The target was a DUF2116 family Zn-ribbon domain-containing protein from Flavobacteriales.

Target sequence: MKNCLQCGQRLFGRRDKKFCNDFCRNTFNNQLNKENVEVIRITNNKLKKNHKILRNLIETNKETVTRTELELLGFDFNLVTSFDLNDGKIYRRVYDYVLQQNEDNNLSLKQIQ

Starting minibinder sequence: DEEIIEEARELFEEFKIYLAKEDDESFEKAEEALVEMKRKIEKLSSRRRKILQKFLRKLVYFYIKKLAEFEKRKSQ

Computed backbone of the complex, before any changes:
Amino acid sequence: MKNCLQCGQRLFGRRDKKFCNDFCRNTFNNQLNKENVEVIRITNNKLKKNHKILRNLIETNKETVTRTELELLGFDFNLVTSFDLNDGKIYRRVYDYVLQQNEDNNLSLKQIQ
Amino acid sequence: DEEIIEEARELFEEFKIYLAKEDDESFEKAEEALVEMKRKIEKLSSRRRKILQKFLRKLVYFYIKKLAEFEKRKSQ
């Protein structure tokens, strides 16, 4: 037997019934939409933080950086706008900045205009 | 939280001592102190953690600048 996806009460009637009433359905759908928007917001905030880190490094004329330095600053290597493997080298882009990985702990940073 | 903050403060004092020496080994030890500070700070309550994480990021930028200056002098 099925239970209401929102309140947990037992459902009677059609096999495709998912909610006991319109209130439960609307509440469930409103919560689901809020959760989806929150995931996007969290990811965007992380991308913004990554971008700010790279911007600050460029503003100090830093053209190379280590993985340890980026990790200490809070850079998240999994959150980039693009990832490419080209000529055996890894390139990570965060909007207008590119990190080229030269070695495990050596990266080149540049801004693309 | 207070014991963790005192441990982080001790690491900060070590960091300053190592950074002032300006040699390869001391820069490595300064970085290790920053890594340990990060680990300690991550254990704090969210309010104190946020404040000290901001401070740590400033220290990391300062460390990066000092190391770059040292490496430039070595290569001349």

All structures and outcomes described here were predicted rather than measured, and real binding may differ.

The first design changed the binder's Leu34 to Ile and Tyr63 to Phe, and was expected to weaken the complex greatly. Leu34, in the second helix, had rested against target Leu72, while Tyr63, in the third, had grazed target Glu69. Although the substitutions only moved a branch point and removed a hydroxyl, the binder could no longer be placed on the target with confidence. Neither could be blamed individually, and the starting sequence was kept.

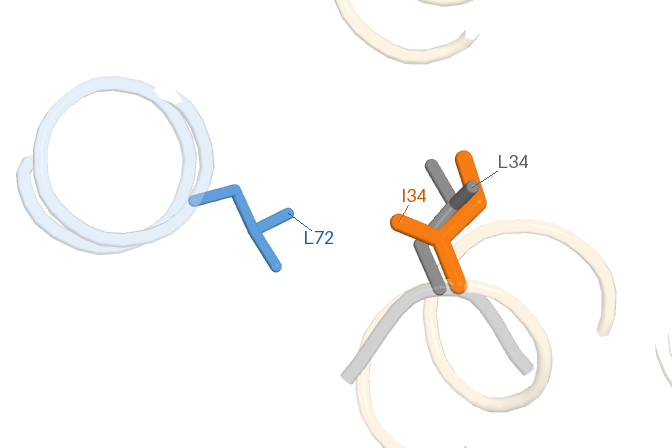
Binder Leu34 to Ile beside target Leu72, with the old side chain in gray, the new one in orange and the target in blue. Throughout, dashed lines are the polar contacts of just the one model drawn; a bond that most other predictions lack is treated as absent in the text.

The predicted outcome of changing binder Tyr61 to Trp, compared with the starting design, was a gain. From the third helix, the tyrosine had packed against target Asn56, Leu57 and Leu73 and formed a hydrogen bond with Asn56. Tryptophan kept the same neighbours but lost the hydrogen bond, which suggested that covering this largely nonpolar patch with a broader ring was worth more than the polar contact. This became the best design so far, and Trp61 was carried forward.

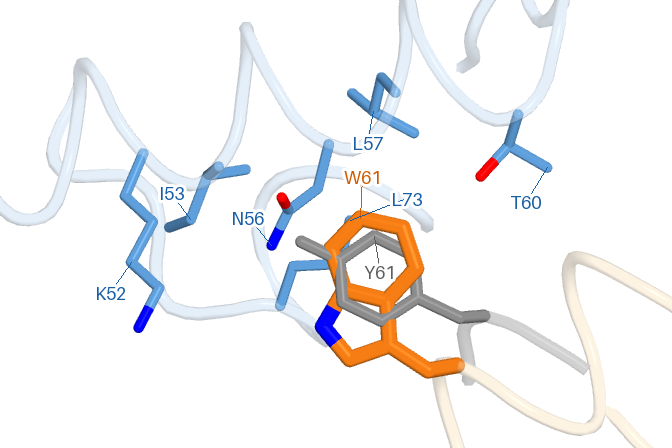
Binder Tyr61 to Trp among target Ile53, Asn56, Leu57 and Leu73.

With binder Glu31 changed to Thr and Lys38 to Asn, the prediction placed the design about level with the best so far. Glu31 had lain against target Thr68, close to the like charge of target Glu69, and Lys38 had lain against target Leu72. The shorter replacements scarcely reached Thr68 and Leu72, but binder Arg57 gained hydrogen bonds to the backbone of target Leu72 and Leu73, along with packing against Leu73. Gains and losses may have cancelled, and neither substitution was retained.

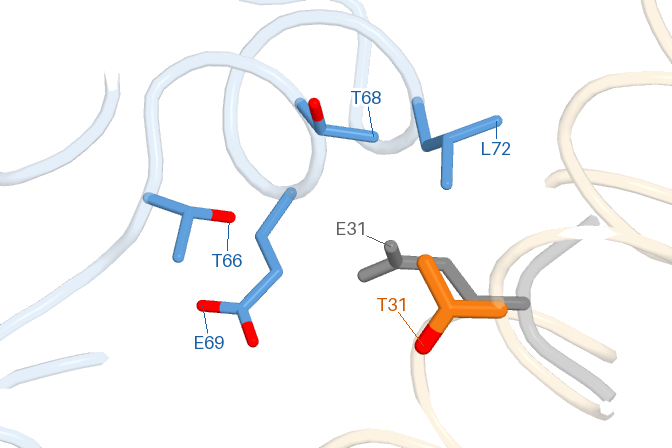
Binder Glu31 to Thr near target Thr66, Thr68, Glu69 and Leu72.

When binder Val60 was changed to Trp, predicted binding became much worse. The valine had sat against target Leu72 and Leu73, and with tryptophan no reliable arrangement of the complex emerged. A nonpolar side chain suits these leucines in principle, so the likely difficulty was a lack of room for the large indole ring.

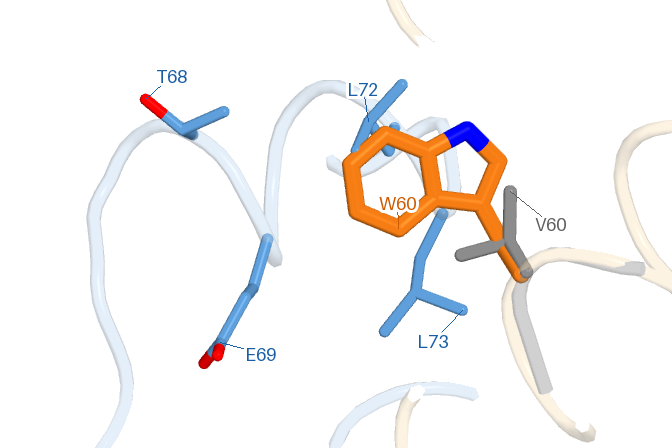
Binder Val60 to Trp, overlaid on the earlier design's pose, with target Thr68, Glu69, Leu72 and Leu73.

Changing binder Val60 to Gly together with Ile64 to Phe was expected to weaken the complex severely. In the best design so far, Ile64 touched target Leu57, Lys62 and Leu73, one helical turn from where Val60 met target Leu72 and Leu73. The variant had no dependable binding position. Glycine could have removed packing and loosened the helix, or phenylalanine could have crowded its neighbours, but these effects were not separable.

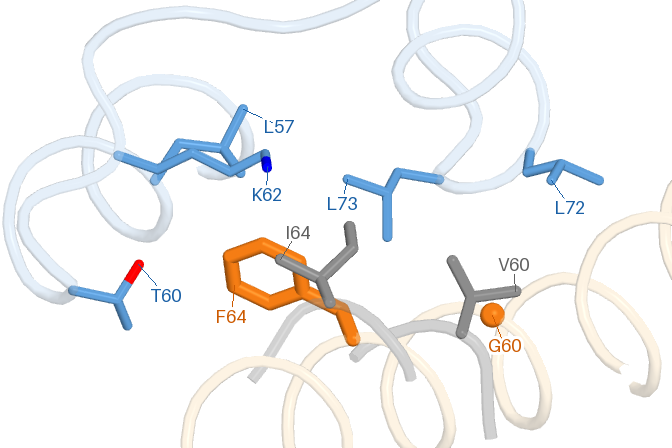
Binder Ile64 to Phe and Val60 to Gly with target Leu57, Thr60, Lys62, Leu72 and Leu73.

For binder Val60 to Leu combined with Trp61 to Ile, the computed outcome was a large loss against the best design so far. The original pair had covered target Asn56, Leu57, Leu72 and Leu73, whereas the new pair left the docking uncertain. Both replacements were hydrophobic, so size and shape appeared to matter here as well as nonpolar character.

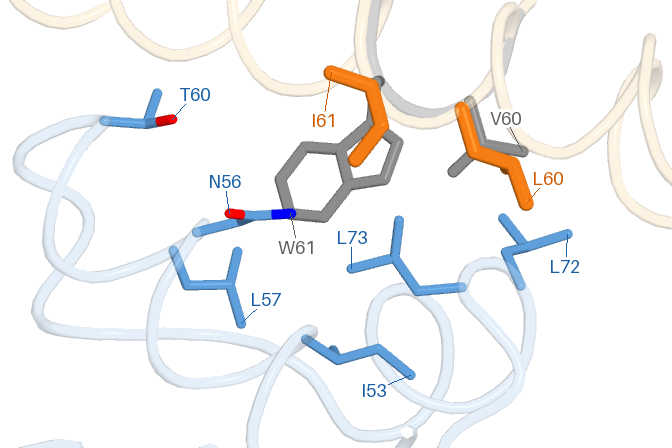
Binder Trp61 to Ile and Val60 to Leu, superimposed on the earlier pose, with target Asn56, Leu57, Leu72 and Leu73.

Modelling placed the substitution of binder Ile64 to Asp far below the best design so far. Isoleucine had fitted against target Leu57, Lys62 and Leu73, and aspartate yielded no trustworthy complex. A carboxylate might have paired with the lysine, but the cost of burying a charge beside the leucines and losing nonpolar packing probably outweighed any such attraction.

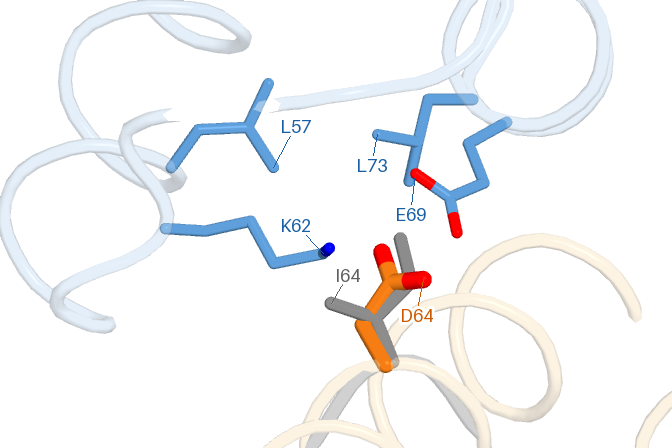
Binder Ile64 to Asp, laid onto the earlier pose, with target Leu57, Lys62, Glu69 and Leu73.

In the case of binder Glu71 to Leu, predicted binding got worse. This glutamate, near the end of the third helix, had formed a salt bridge with target Lys62, while leucine made no consistent contact with the target. As the only substitution in the design, it indicated that the charge pair was useful, and Glu71 stayed.

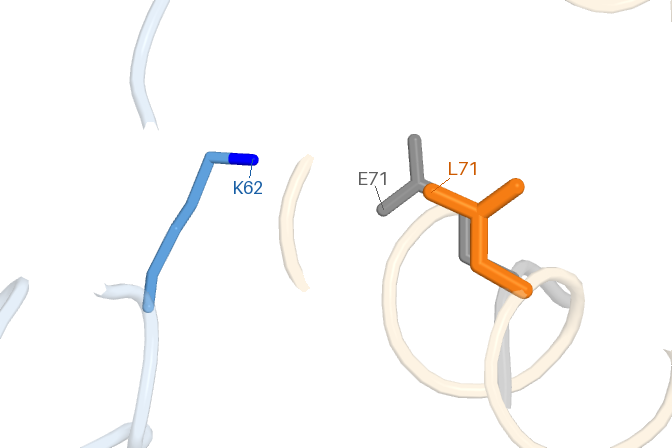
Binder Glu71 to Leu beside target Lys62.

A design taking binder Lys38 to His and Ile64 to Lys was expected to form a much weaker complex. Lys38 had leaned on target Leu72, and Ile64 on target Leu57, Lys62 and Leu73, but the new contacts could not be established. A lysine at position 64 would bring a charge close to both the leucines and the target's own lysine. That was a plausible cause, although the histidine may also have contributed.

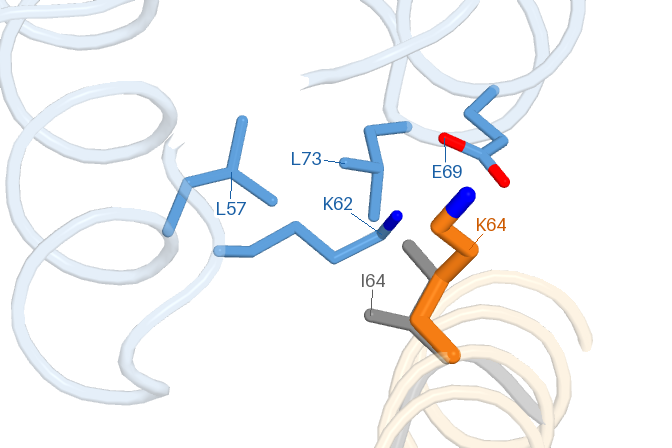
Binder Ile64 to Lys, overlaid on the earlier pose, with target Leu57, Lys62, Glu69 and Leu73.

The modelled result for binder Glu31 to His, relative to the best design so far, was a large loss. Glutamate had touched target Thr68 and sat near target Glu69, so replacing it should have relieved a repulsion, yet the binder's placement became unreliable. The contacts did not explain this, though the imidazole ring may have fitted poorly.

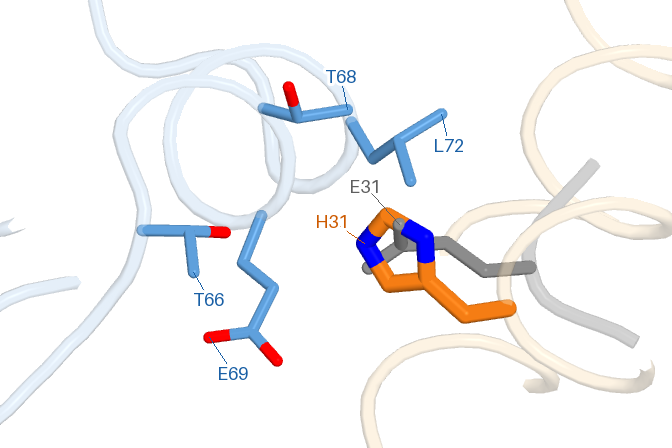
Binder Glu31 to His near target Thr66, Thr68, Glu69 and Leu72.

The prediction put binder Val35 to Ala, paired with Glu71 to Leu, far below the best design so far. Val35 had contacted target Leu72 and Glu71 had paired with target Lys62, and without them no convincing complex was found. Because Glu71 to Leu alone had been less damaging, trimming the valine probably added to the loss by removing packing around Leu72.

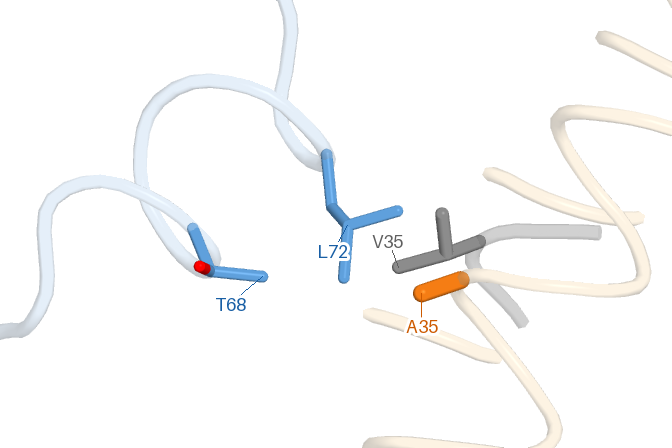
Binder Val35 to Ala beside target Thr68 and Leu72.

With binder Leu34 changed to Tyr and Trp61 to Gln, computed binding deteriorated sharply. Leu34 had met target Leu72, and Trp61 had covered target Asn56, Leu57 and Leu73, while the variant had no well-defined position. Glutamine offers little nonpolar surface to leucines, and tyrosine may have been too bulky at position 34, so either could have been responsible.

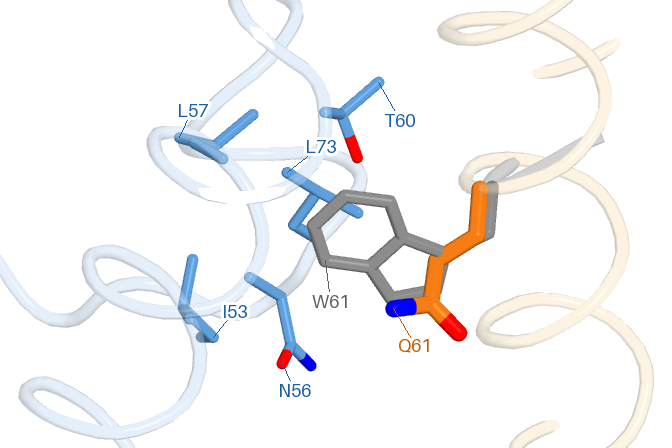
Binder Trp61 to Gln, superimposed on the earlier pose, with target Ile53, Asn56, Leu57 and Leu73.

The substitutions of binder Glu10 to Arg and Trp61 to Arg were expected to weaken the complex markedly. Glu10, in the first helix, had made no lasting contact with the target, whereas Trp61 had lain on target Asn56, Leu57 and Leu73. The variant could not be docked with confidence. A charge against the leucines at position 61 was the likelier cause, although an indirect effect from position 10 was not excluded.

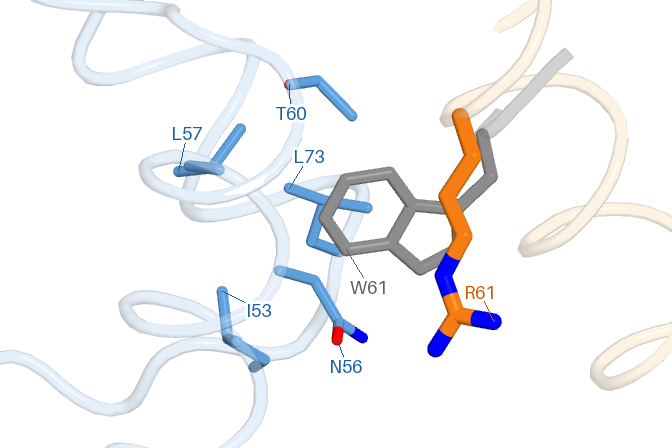
Binder Trp61 to Arg among target Ile53, Asn56, Leu57 and Leu73.

For binder Glu31 to Ile together with Ile51 to Arg, the predicted outcome was a gain over the best design so far. Ile31 kept the contact with target Thr68, added one with target Leu72 and removed the negative charge near target Glu69, while binder Leu34 lost its close packing on Leu72. Position 51 had no steady contact before or after. The benefit therefore seemed to come from the branched nonpolar residue at position 31, though this was not isolated. Both substitutions were carried forward with Trp61.

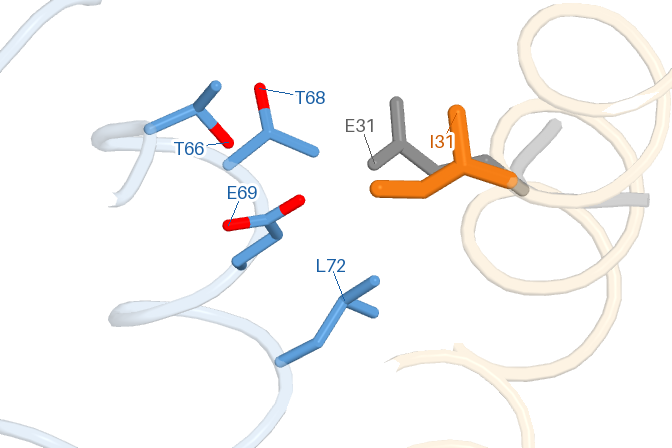
Binder Glu31 to Ile near target Thr66, Thr68, Glu69 and Leu72.

Modelling of binder Leu34 to Val with Trp61 to Val placed the design far below the new best. Leu34 had by then only brushed target Leu72, but Trp61 had still packed against target Asn56, Leu57 and Leu73. No reliable interface was obtained, possibly because valine was too small to span the surface that the tryptophan had covered, though the change at position 34 could also have mattered.

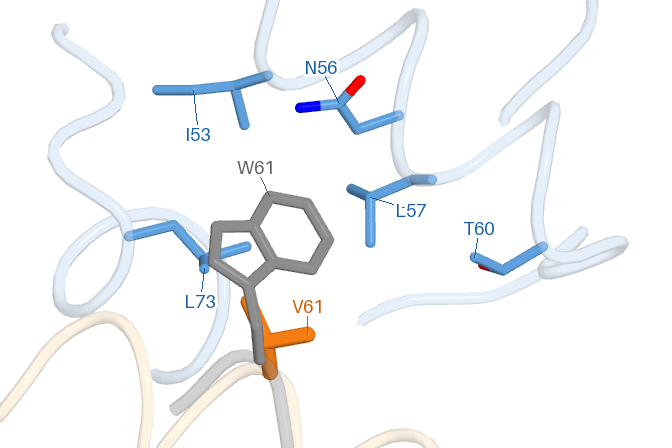
Binder Trp61 to Val among target Ile53, Asn56, Leu57 and Leu73.

When binder Val35 was changed to Tyr and Trp61 to Leu, predicted binding became far worse. The first substitution put a large ring where valine had met target Leu72, and the second took one away from target Asn56, Leu57 and Leu73. The resulting geometry was uncertain. This agreed with a preference for an aromatic residue at position 61, but crowding at position 35 was another possible explanation.

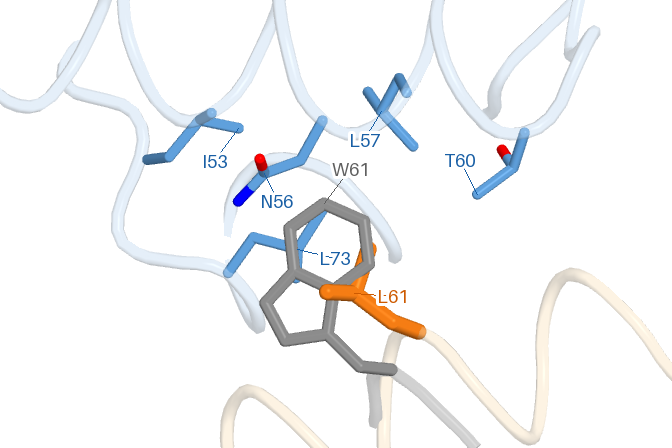
Binder Trp61 to Leu among target Ile53, Asn56, Leu57 and Leu73.

Changing binder Leu34 to Pro and Leu67 to Met was expected to leave the strength of the complex about the same. Proline packed against target Leu72, which the leucine had only skimmed, but binder Ile31 lost its packing on target Thr68. Met67, like Leu67, made only glancing contact with target Lys62 and Glu69. Proline usually disturbs a helix, so its apparent tolerance called for caution. Neither substitution was kept.

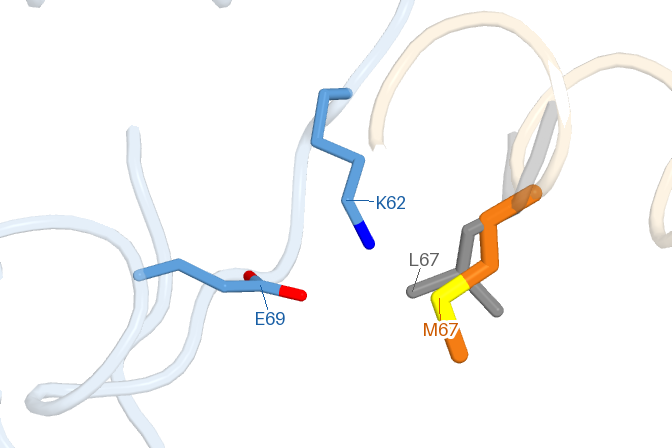
Binder Leu67 to Met beside target Lys62 and Glu69.

The computed outcome for binder Val60 to Trp with Ile64 to Phe was a large loss relative to the best design so far. Together the original residues had contacted target Leu57, Lys62, Leu72 and Leu73, and the aromatic pair gave no credible binding arrangement. Tryptophan at position 60 had already been harmful alone, presumably through crowding, and enlarging position 64 did not rescue it.

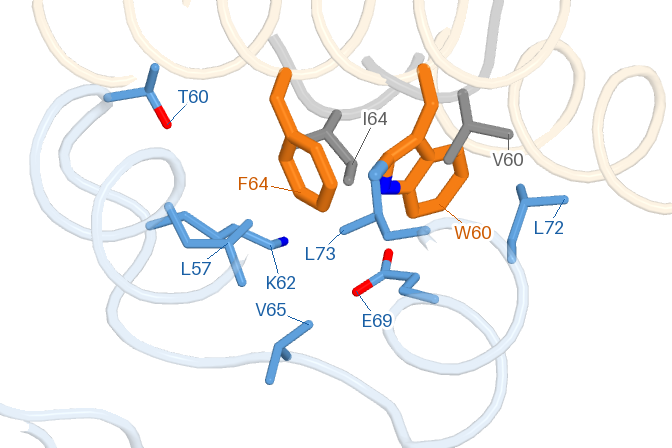
Binder Ile64 to Phe and Val60 to Trp with target Leu57, Lys62, Glu69, Leu72 and Leu73.

The prediction placed binder Ser46 to Glu, combined with Val60 to Ala, above the best design so far. Neither residue at position 46 engaged the target steadily. Alanine still packed against target Leu72 and Leu73, while binder Leu34 regained its packing on Leu72 and binder Trp61 reached target Ile53. The small, helix-favoring alanine may have let the surfaces settle closer together, although a contribution from Glu46 could not be ruled out. Both substitutions were retained.

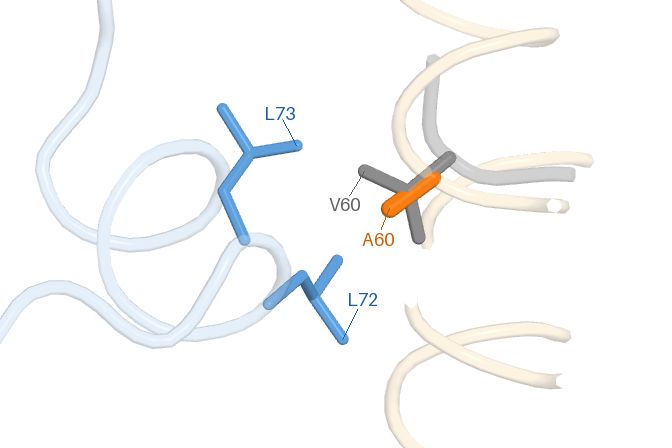
Binder Val60 to Ala beside target Leu72 and Leu73.

This design was the best overall, carrying Glu31 to Ile, Ser46 to Glu, Ile51 to Arg, Val60 to Ala and Tyr61 to Trp. It was predicted to be far better than the starting design, and its interface was modelled with confidence.

Final minibinder sequence: DEEIIEEARELFEEFKIYLAKEDDESFEKAIEALVEMKRKIEKLSERRRKRLQKFLRKLAWFYIKKLAEFEKRKSQ

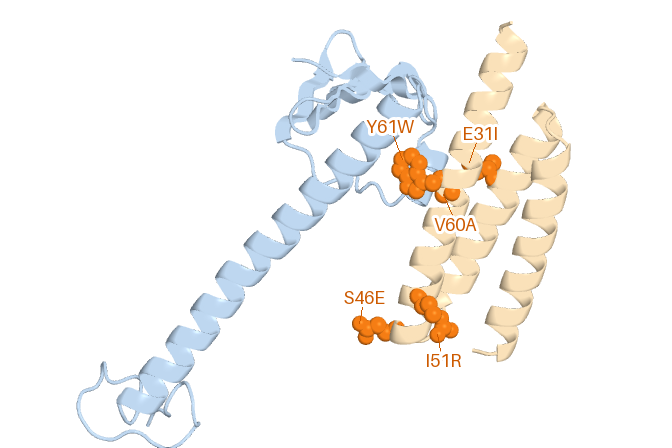
The whole final complex, with the target in pale blue, the binder in pale orange and the side chains that differ from the start as orange spheres.

Taken together, the predictions favored a closely fitted nonpolar surface around target Leu57, Leu72 and Leu73, supplied by the binder's second and third helices. On the third helix, they favored a broad aromatic ring at position 61, where tryptophan covered target Ile53, Asn56, Leu57 and Leu73 and gave the only gain traced to a single substitution. Beside it they favored a small nonpolar residue at position 60, alanine in the best design, and the branched aliphatic isoleucine at position 64. On the second helix, Ile31, Leu34 and Lys38 gathered around target Leu72, and Val35 appeared worth keeping, although it was not among the final close contacts. Binder Arg57 and Tyr63 added packing on target Leu73 and Glu69 respectively, and an acidic residue at binder position 71 was favored as a partner for target Lys62.

The predictions disfavored tryptophan at binder position 60, charge at position 64, histidine at position 31 and loss of the salt bridge from position 71. Designs with a nonaromatic residue at position 61, glycine or leucine at position 60, or phenylalanine at position 64 also fared very poorly, but these warnings were less certain because each came with a second substitution.